# Shaping a minibinder for a bacterial response regulator

Target, a bacterial response regulator: MPHLSSMDSTRRSYIAIIDDDESVCRSMSRLLRAAHLHPVSYPSAEALLTDTKRPKFDCLVLDIQLPGMSGLDLRRRLSAFKDATPVVFITAHDDPEMRSQAEASGCAGYFRKTDSGAEVLAAIRRTIGVDDPERSKSGERPVADLRMSKAPPRKPG

Starting binder: PSELGRVLERLPGMTPAEQLRALRELKERLAEEYEPYADRDDPEAIERRFDYVADTYQADMFARRAEARAQ

Computed backbone of the complex, before any changes:
């Protein structure tokens, strides 16, 4: 029993899961809890939009093919309200046209439901900055290869 | 070569009912392998818990797909 909780309660990372399949919501919730994230499940886009007590979410995991308002429609609605919460899409069917639309929306990730849970989680953690965003900014970049790779040496006399 | 990967590789040659049985049996074995770690909080147990949950997540998704195809 974790009675001696850490200070992580001041930095809770809330993840919304929007999917009409209860077993998908349950499985994804277990994955996220194992990673010390705080999932809240919704069976529809409408349920999310009408929840007046929802926390501020750090990321949405969004099924593209929802009954009623689709995941792409929900993404568009949130953008119209200037809600910049990152979105990771999941889908039972990897349709190239749907993938193109999702990527054009600026999503943080796009996965099949049968993809590895570790890969889905890694995208979520990168998106919300749990992976040490300061290390990402500190520039472990190969930019030096591009800048000076072809510079000729000086020709001293 | 993970046990999950080995089971998933064989699913295409099975009927949906066979896939569901194989995935159920896999989840039972994964649960048995995980049980010694369930009440521990050391780094090894945390890693084993994550692996167990990630593998069962993927097994659950394949089971949902098999259920949909059986209808």
């Amino acid at each position: 029993m974790p009675h001696l909780s850490s200070m992580d309660s001041t930095r809770r990372s809330y993840i919304a899961i929007i999917d009409d399949d209860e077993s998908v919501c349950r499985s994804m919730s277990r994955l996220l809890r194992a990673a010390h994230l705080h999932p809240v499940s919704y069976p529809s886009a409408e349920a999310l939009l009408t929840d007046t007590k929802r926390p501020k979410f750090d990321c949405l995991v969004l099924d593209i093919q929802l009954p009623g308002m689709s995941g792409l429609d929900l993404r568009r609605r949130l953008s119209a309200f200037k809600d910049a919460t990152p979105v990771v899409f999941i889908t039972a069917h990897d349709d190239p046209e749907m993938r193109s639309q999702a990527e054009a929306s600026g999503c943080a990730g796009y996965f099949r439901k049968t993809d590895s849970g570790a890969e889905v989680l890694a995208a979520i953690r990168r998106t919300i900055g749990v992976d040490d965003p300061e290390r990402s900014k500190s520039g472990e970049r190969p930019v030096a290869d591009l800048r000076m790779s072809k510079a000729p040496p000086r020709k001293p006399g | 070569p993970s046990e999950l990967g080995r089971v998933l590789e064989r699913l295409p040659g099975m009927t949906p009912a066979e896939q569901l049985r194989a995935l159920r049996e896999l989840k039972e074995r994964l649960a048995e392998e995980y049980e010694p770690y369930a009440d521990r909080d050391d780094p090894e147990a945390i890693e084993r818990r994550f692996d167990y949950v990630a593998d069962t997540y993927q097994a659950d998704m394949f089971a949902r797909r098999a259920e949909a195809r059986a209808q």

Every structure and outcome here comes from computational prediction, with no assay behind it.

## Binder helix 3 against the target

Variant 1 swaps Y52W and Q58L into the starting binder, our first lead. Tyr52 grazes target Arg30, and Gln58 hydrogen bonds to the backbone of target Thr114. Would this variant be expected to lose its grip?

Result: Yes, its predicted grip loosens greatly, and no reliable pose emerges. Leucine's side chain cannot make glutamine's hydrogen bond, a plausible cause, though the bulkier tryptophan may contribute.

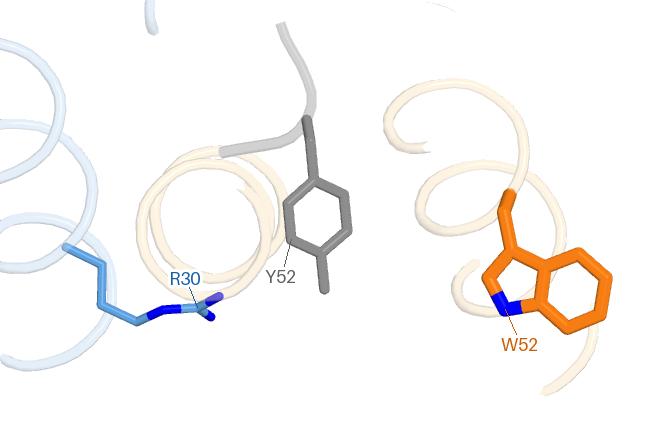
Y52W near target Arg30, with the old side chain gray, the new one orange and target residues blue. The close-ups each come from a single predicted structure, whose polar contacts are dashed; some don't hold up in repeat predictions, and the text doesn't count them.

Variant 2 makes F50V and Q58Y. Phe50 rests on target Leu31 and Leu121, while Gln58 bonds to the target's Thr114 backbone. Is it predicted to bind more tightly than the current lead?

Result: No, far less tightly. The binder docks differently, with Val50 against target Glu46 and Leu49, and Tyr58 against target Phe81 and Asp83, hydrogen bonding to the latter. Valine is probably too short to cover the original leucine pair, and tyrosine may not fit where glutamine bonded.

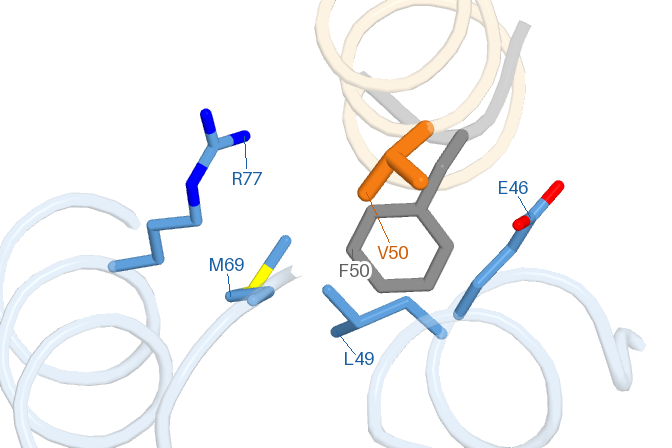
F50V with target Glu46, Leu49, Met69 and Arg77.

Variant 3 combines R49L and F62Y. Arg49 has no lasting target contact, and Phe62 leans on target Thr114. What happens to the modelled bound state?

Result: It is strongly destabilised, leaving no dependable placement. Tyrosine's added hydroxyl may be awkward to accommodate, or losing the arginine may disturb the binder itself. The contacts cannot decide between these.

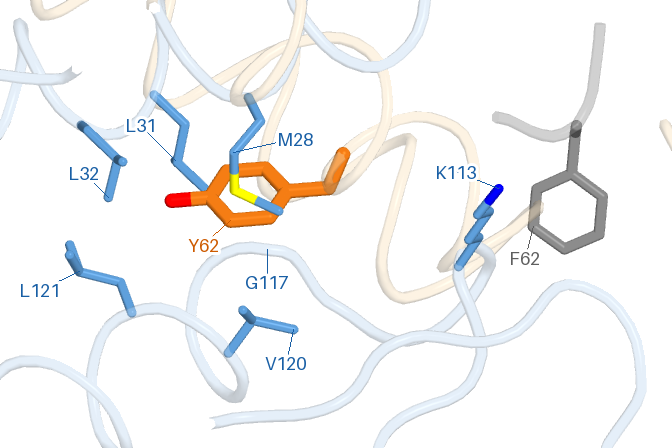
F62Y with target residues including Leu31, Lys113 and Gly117.

Variant 4 carries V53F and D60V. Val53 nestles against target Arg30, Leu31 and Ala34, and Asp60 hydrogen bonds to target Ser27. Would the swaps tighten or loosen the predicted grip?

Result: Loosen it, by a wide margin, and the pose becomes uncertain. A phenyl ring may overfill a space that suits valine, while Val60 has no side-chain oxygen to accept a hydrogen bond.

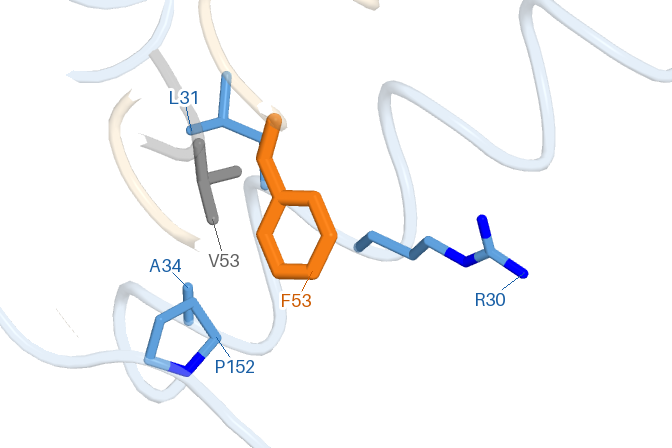
V53F with target Arg30, Leu31, Ala34 and Pro152.

## Around binder Tyr57 and Met61

Variant 5 introduces T56V and Y57H. Thr56 only brushes target Arg30, whereas Tyr57 lies across target Ser27, Met28, Leu31 and Gly117. Would the binder's modelled hold weaken?

Result: Yes, severely, with no convincing pose. Histidine is smaller and more polar than tyrosine, so it probably covers this largely nonpolar patch less well. A share for T56V cannot be excluded.

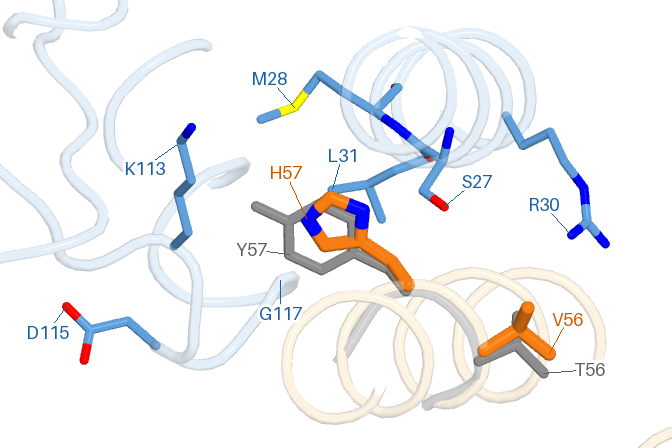
Y57H and T56V with target residues including Ser27, Met28, Arg30 and Leu31.

Variant 6 pairs Y52E with R64N. Tyr52 lightly touches target Arg30, and Arg64 forms a salt bridge with target Asp21 and a hydrogen bond with target Ser23. Is binding expected to be tighter than the current lead's?

Result: No, predicted binding is much weaker, and the binder finds no settled position. Asparagine lacks arginine's charge and reach, which likely costs those polar links, though removing the ring at 52 could matter too.

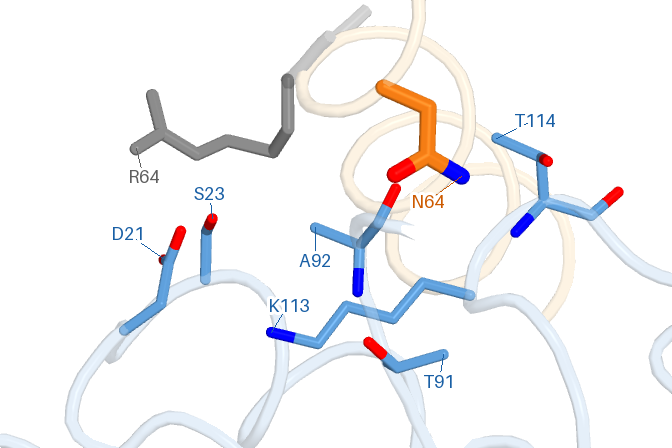
R64N with target residues including Asp21 and Ser23.

Variant 7 makes V53F and Y57Q. Val53 and Tyr57, one helical turn apart, share target Leu31, with Val53 also meeting target Arg30 and Ala34, and Tyr57 target Ser27, Met28 and Gly117. How is the computed bound state affected?

Result: It is heavily destabilised, with no trustworthy pose. Glutamine gives up the broad aromatic face, and phenylalanine may crowd its neighbours. Both V53F variants fare badly, but neither isolates that swap.

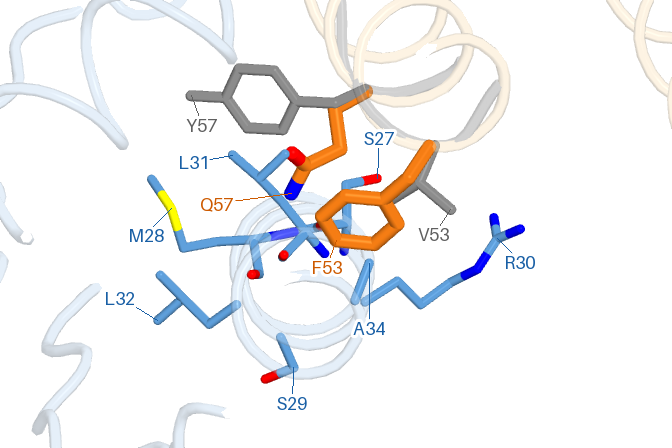
Y57Q and V53F with target residues including Ser27, Met28, Leu31 and Ala34.

Variant 8 swaps in D60K and M61Q. Asp60 bonds to target Ser27, and Met61 fits against target Val24, Lys113 and Thr114. Should the modelled grip tighten or loosen?

Result: It loosens sharply, and no clear docking remains. Lysine brings positive charge near target Arg30, which may repel it. Glutamine roughly matches methionine's length, but its polar tip is probably a poorer partner for the target's valine.

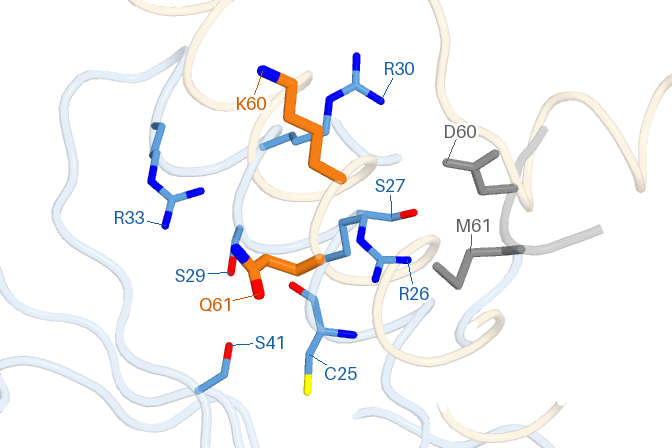
M61Q and D60K with target residues including Arg26, Ser27 and Arg30.

## The flanks of the helix 3 contact face

Variant 9 combines K27Y, in binder helix 2, with F62L. Lys27 makes no regular target contact, and Phe62 sits against target Thr114. Is this variant predicted to lose grip?

Result: No, its predicted grip tightens, and it becomes the current lead, carrying both swaps forward. The pose shifts: Leu62 still meets target Thr114, binder Arg65 now joins it there, and Tyr27 has no steady contact. The smaller leucine may let the helix settle better against this target loop, but neither swap is tested alone.

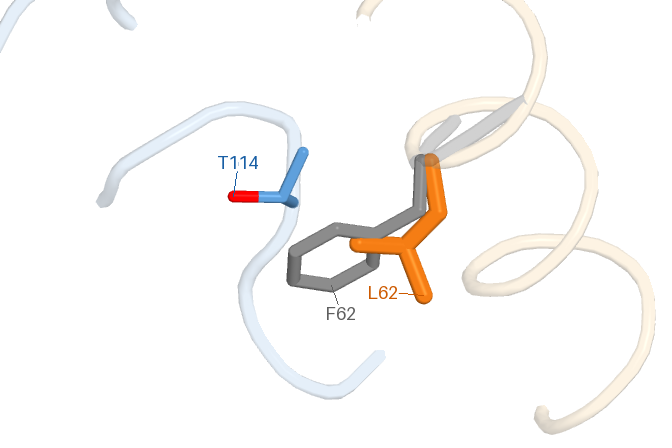
F62L beside target Thr114.

Variant 10 adds A45D and A54V to the current lead. Ala45 has no consistent target partner, while Ala54 lies against target Ala118. Does it bind more tightly in the prediction?

Result: No, much less tightly, and its placement is unresolved. Alanine facing alanine suggests a close approach that a branched valine could obstruct. Aspartate also favors helices less than alanine does and may unsettle the binder.

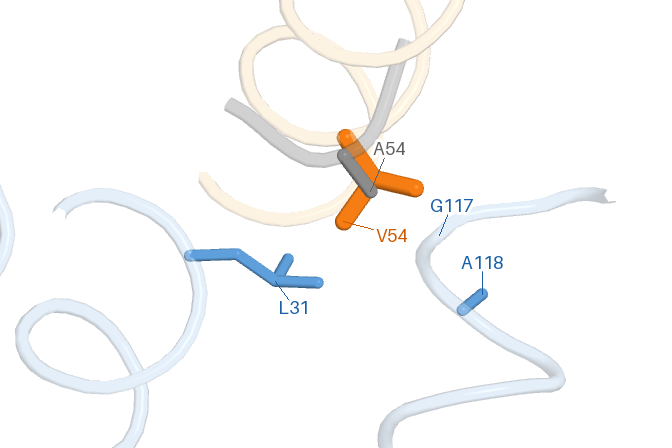
A54V with target Leu31, Gly117 and Ala118.

Variant 11 makes D60S and M61K. Asp60 touches and hydrogen bonds to target Ser27, and Met61 contacts target Val24, Lys113 and Thr114. What is the expected effect on the bound state?

Result: It is greatly destabilised in the model, with no pose to rely on. Serine may be too short to keep the hydrogen bond, and Lys61 would put positive charge beside target Lys113. Like variant 8, this removes both an acid and a nonpolar side chain, so their roles stay entangled.

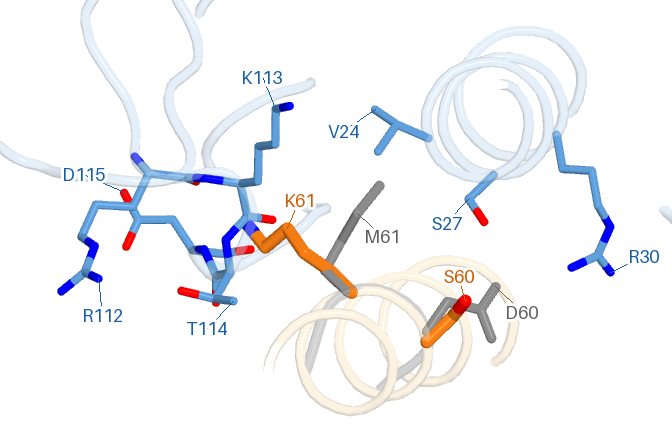
M61K and D60S with target residues including Val24, Ser27, Lys113 and Thr114.

Variant 12 carries P43Q and E47A, early in helix 3. Neither Pro43 nor Glu47 is in steady contact with the target. Would the predicted grip be tighter or looser?

Result: Far looser. In a different pose, Gln43 meets target Asp21 and hydrogen bonds to target Lys113, while Ala47 touches target Ser23 and Val24 and bonds through its backbone to target Ser27. The original residues may help shape the start of the helix, although the contacts do not show this.

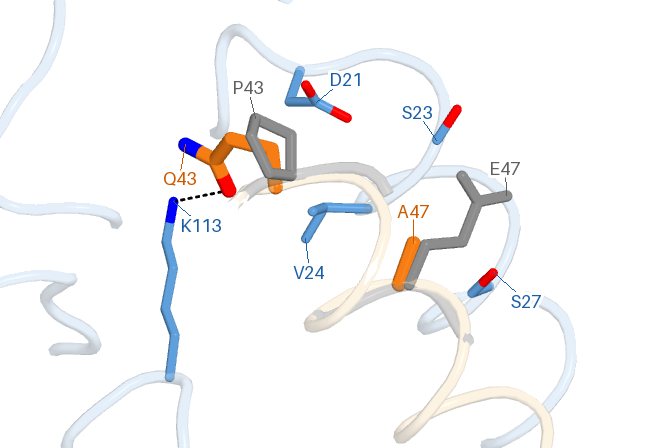
E47A and P43Q with target Asp21, Ser23, Val24, Ser27 and Lys113.

Variant 13 introduces D51Q and A54R. Asp51 has no stable target contact, and Ala54 faces target Ala118. Would the binder be expected to lose its hold?

Result: Yes, its predicted hold weakens drastically. It adopts another pose, where Arg54 lies on target Leu49 and Thr50 and bonds to the Leu49 backbone, while Gln51 remains unengaged. Together with A54V, this suggests that position 54 has little spare room, though both swaps have companions.

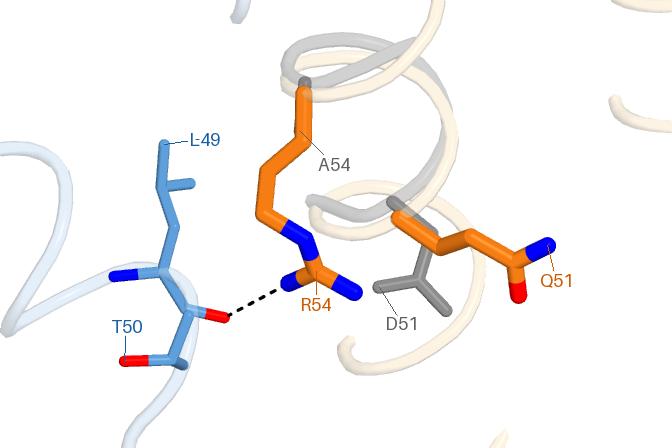
A54R and D51Q with target Leu49 and Thr50.

## Binder helices 2 and 3 and the target's surrounding surface

Variant 14 pairs A17R, in helix 2, with A63L, in helix 3. Neither alanine contacts the target consistently. Is it predicted to bind more tightly than the current lead?

Result: Yes, more tightly, so it takes over as the current lead with both swaps kept. Leu63 reaches Pro156 near the target's C-terminus, while Arg17 has no steady partner. Leucine against a proline ring adds nonpolar packing, a likely source of the gain, though Arg17 could help indirectly.

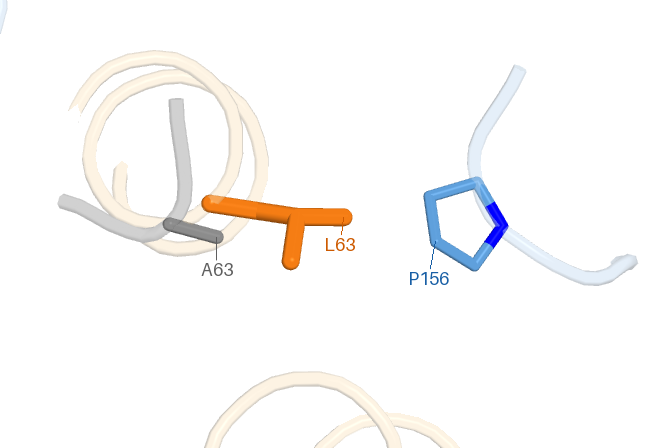
A63L beside target Pro156.

Variant 15 makes L26A and T56S. Leu26, in helix 2, has no persistent target contact, and Thr56 just skims target Pro153. How does the modelled bound state respond?

Result: It is badly destabilised, and the pose shifts. Neither new residue holds a target contact. Binder Tyr52 gains packing and a hydrogen bond to the backbone at target Leu146, but binder Asp60 loses its packing on target Ser27. Trimming Leu26 may weaken the binder's own fold, though the contacts leave so large a drop unexplained.

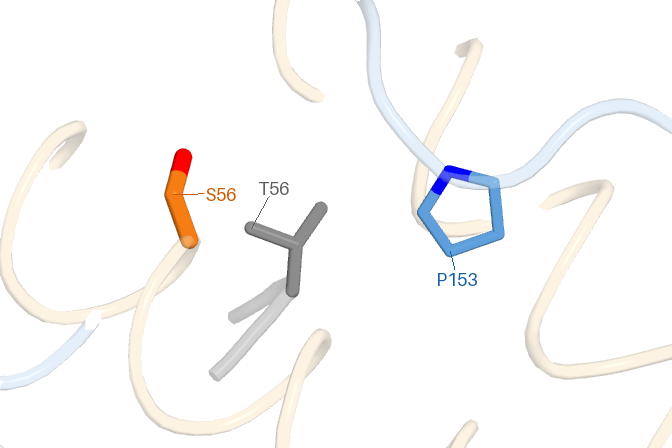
T56S near target Pro153.

Variant 16 swaps in Y57L and M61Y. Tyr57 covers target Ser27, Met28, Leu31 and Gly117, and Met61 meets target Val24, Lys113 and Thr114. Does the computed grip tighten or loosen?

Result: It loosens greatly, with no well-defined pose. Both new side chains offer nonpolar surface, so shape probably matters as well: leucine lacks tyrosine's flat face, and a rigid ring may not fit where methionine bends.

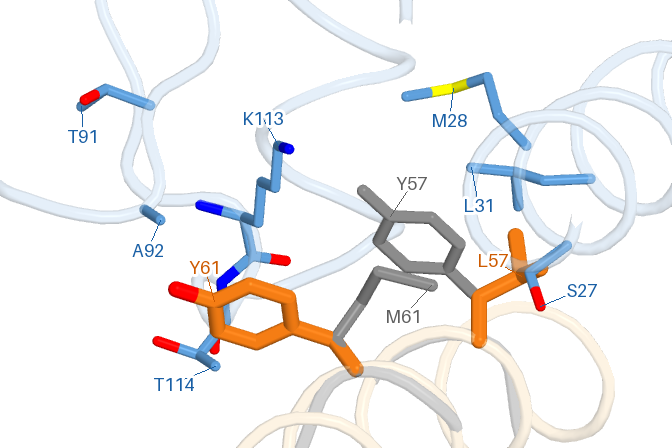
Y57L and M61Y with target residues including Met28, Leu31, Lys113 and Thr114.

Variant 17 combines L20A and R49K. Leu20, in helix 2, has no regular target contact, and Arg49 faintly touches target Leu146 and Met148. Would the predicted grip suffer?

Result: No, it stays about the same, and the current lead is retained. Neither Ala20 nor Lys49 contacts the target steadily. Arginine's glancing contacts appear dispensable, and lysine preserves the positive charge that R49L removed.

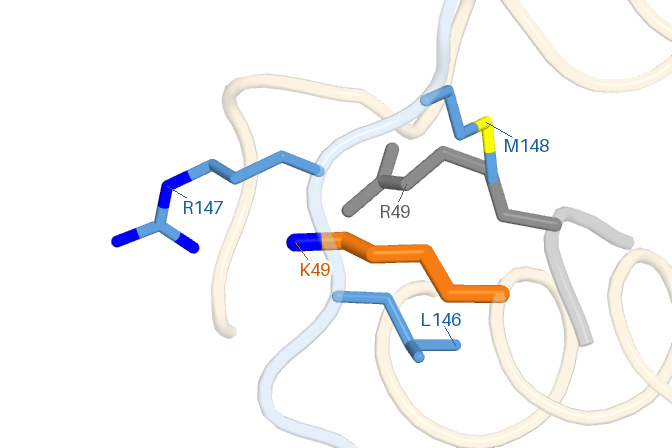
R49K near target Leu146, Arg147 and Met148.

## The whole interface

The best design is variant 14, which carries A17R, K27Y, F62L and A63L. It is predicted to bind far better than the starting binder, with a confidently modelled interface.

Final binder: PSELGRVLERLPGMTPREQLRALRELYERLAEEYEPYADRDDPEAIERRFDYVADTYQADMLLRRAEARAQ

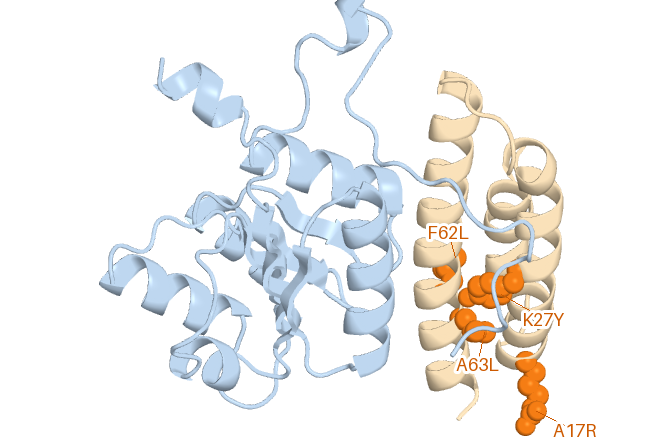
The final complex, with the target pale blue, the binder pale orange and side chains that differ from the start shown as orange spheres.

## What this target wants from a binder

Because every variant changes two residues, preferences at single positions are inferences. The predictions favor a helix with a closely fitted nonpolar face over target Leu31. On the binder, that means a large ring at Phe50 for target Leu31 and Leu121, compact Val53 for target Leu31 and Ala34, tiny Ala54 by target Gly117, and aromatic Tyr57 across target Ser27, Met28, Leu31 and Gly117. Flexible Met61 extends the face to target Val24, Lys113 and Thr114.

Polar partners are favored along its edge. Binder Gln58 bonds to the target's Thr114 backbone, and binder Arg64 to target Ser23. An acid suits position 60, where the final design bonds to target Ser27 and forms a salt bridge with target Arg30.

The predicted gains accompany changes at the rim. In the final model, binder Leu62 and Arg65 lie on target Thr114, while binder Leu63 and Tyr27 meet target Pro156. Binder Tyr52 on target Pro153, and a salt bridge from binder Asp39 to target Lys150, also engage the target's tail.

The predictions argue against enlarging binder positions 53 and 54, shrinking 50, replacing Tyr57, putting polar or rigid side chains at 61, and removing the polar groups at 58, 60 and 64. They also favor caution with binder Leu26, Pro43 and Glu47, which lack steady target contacts but may support the shape that presents the interface.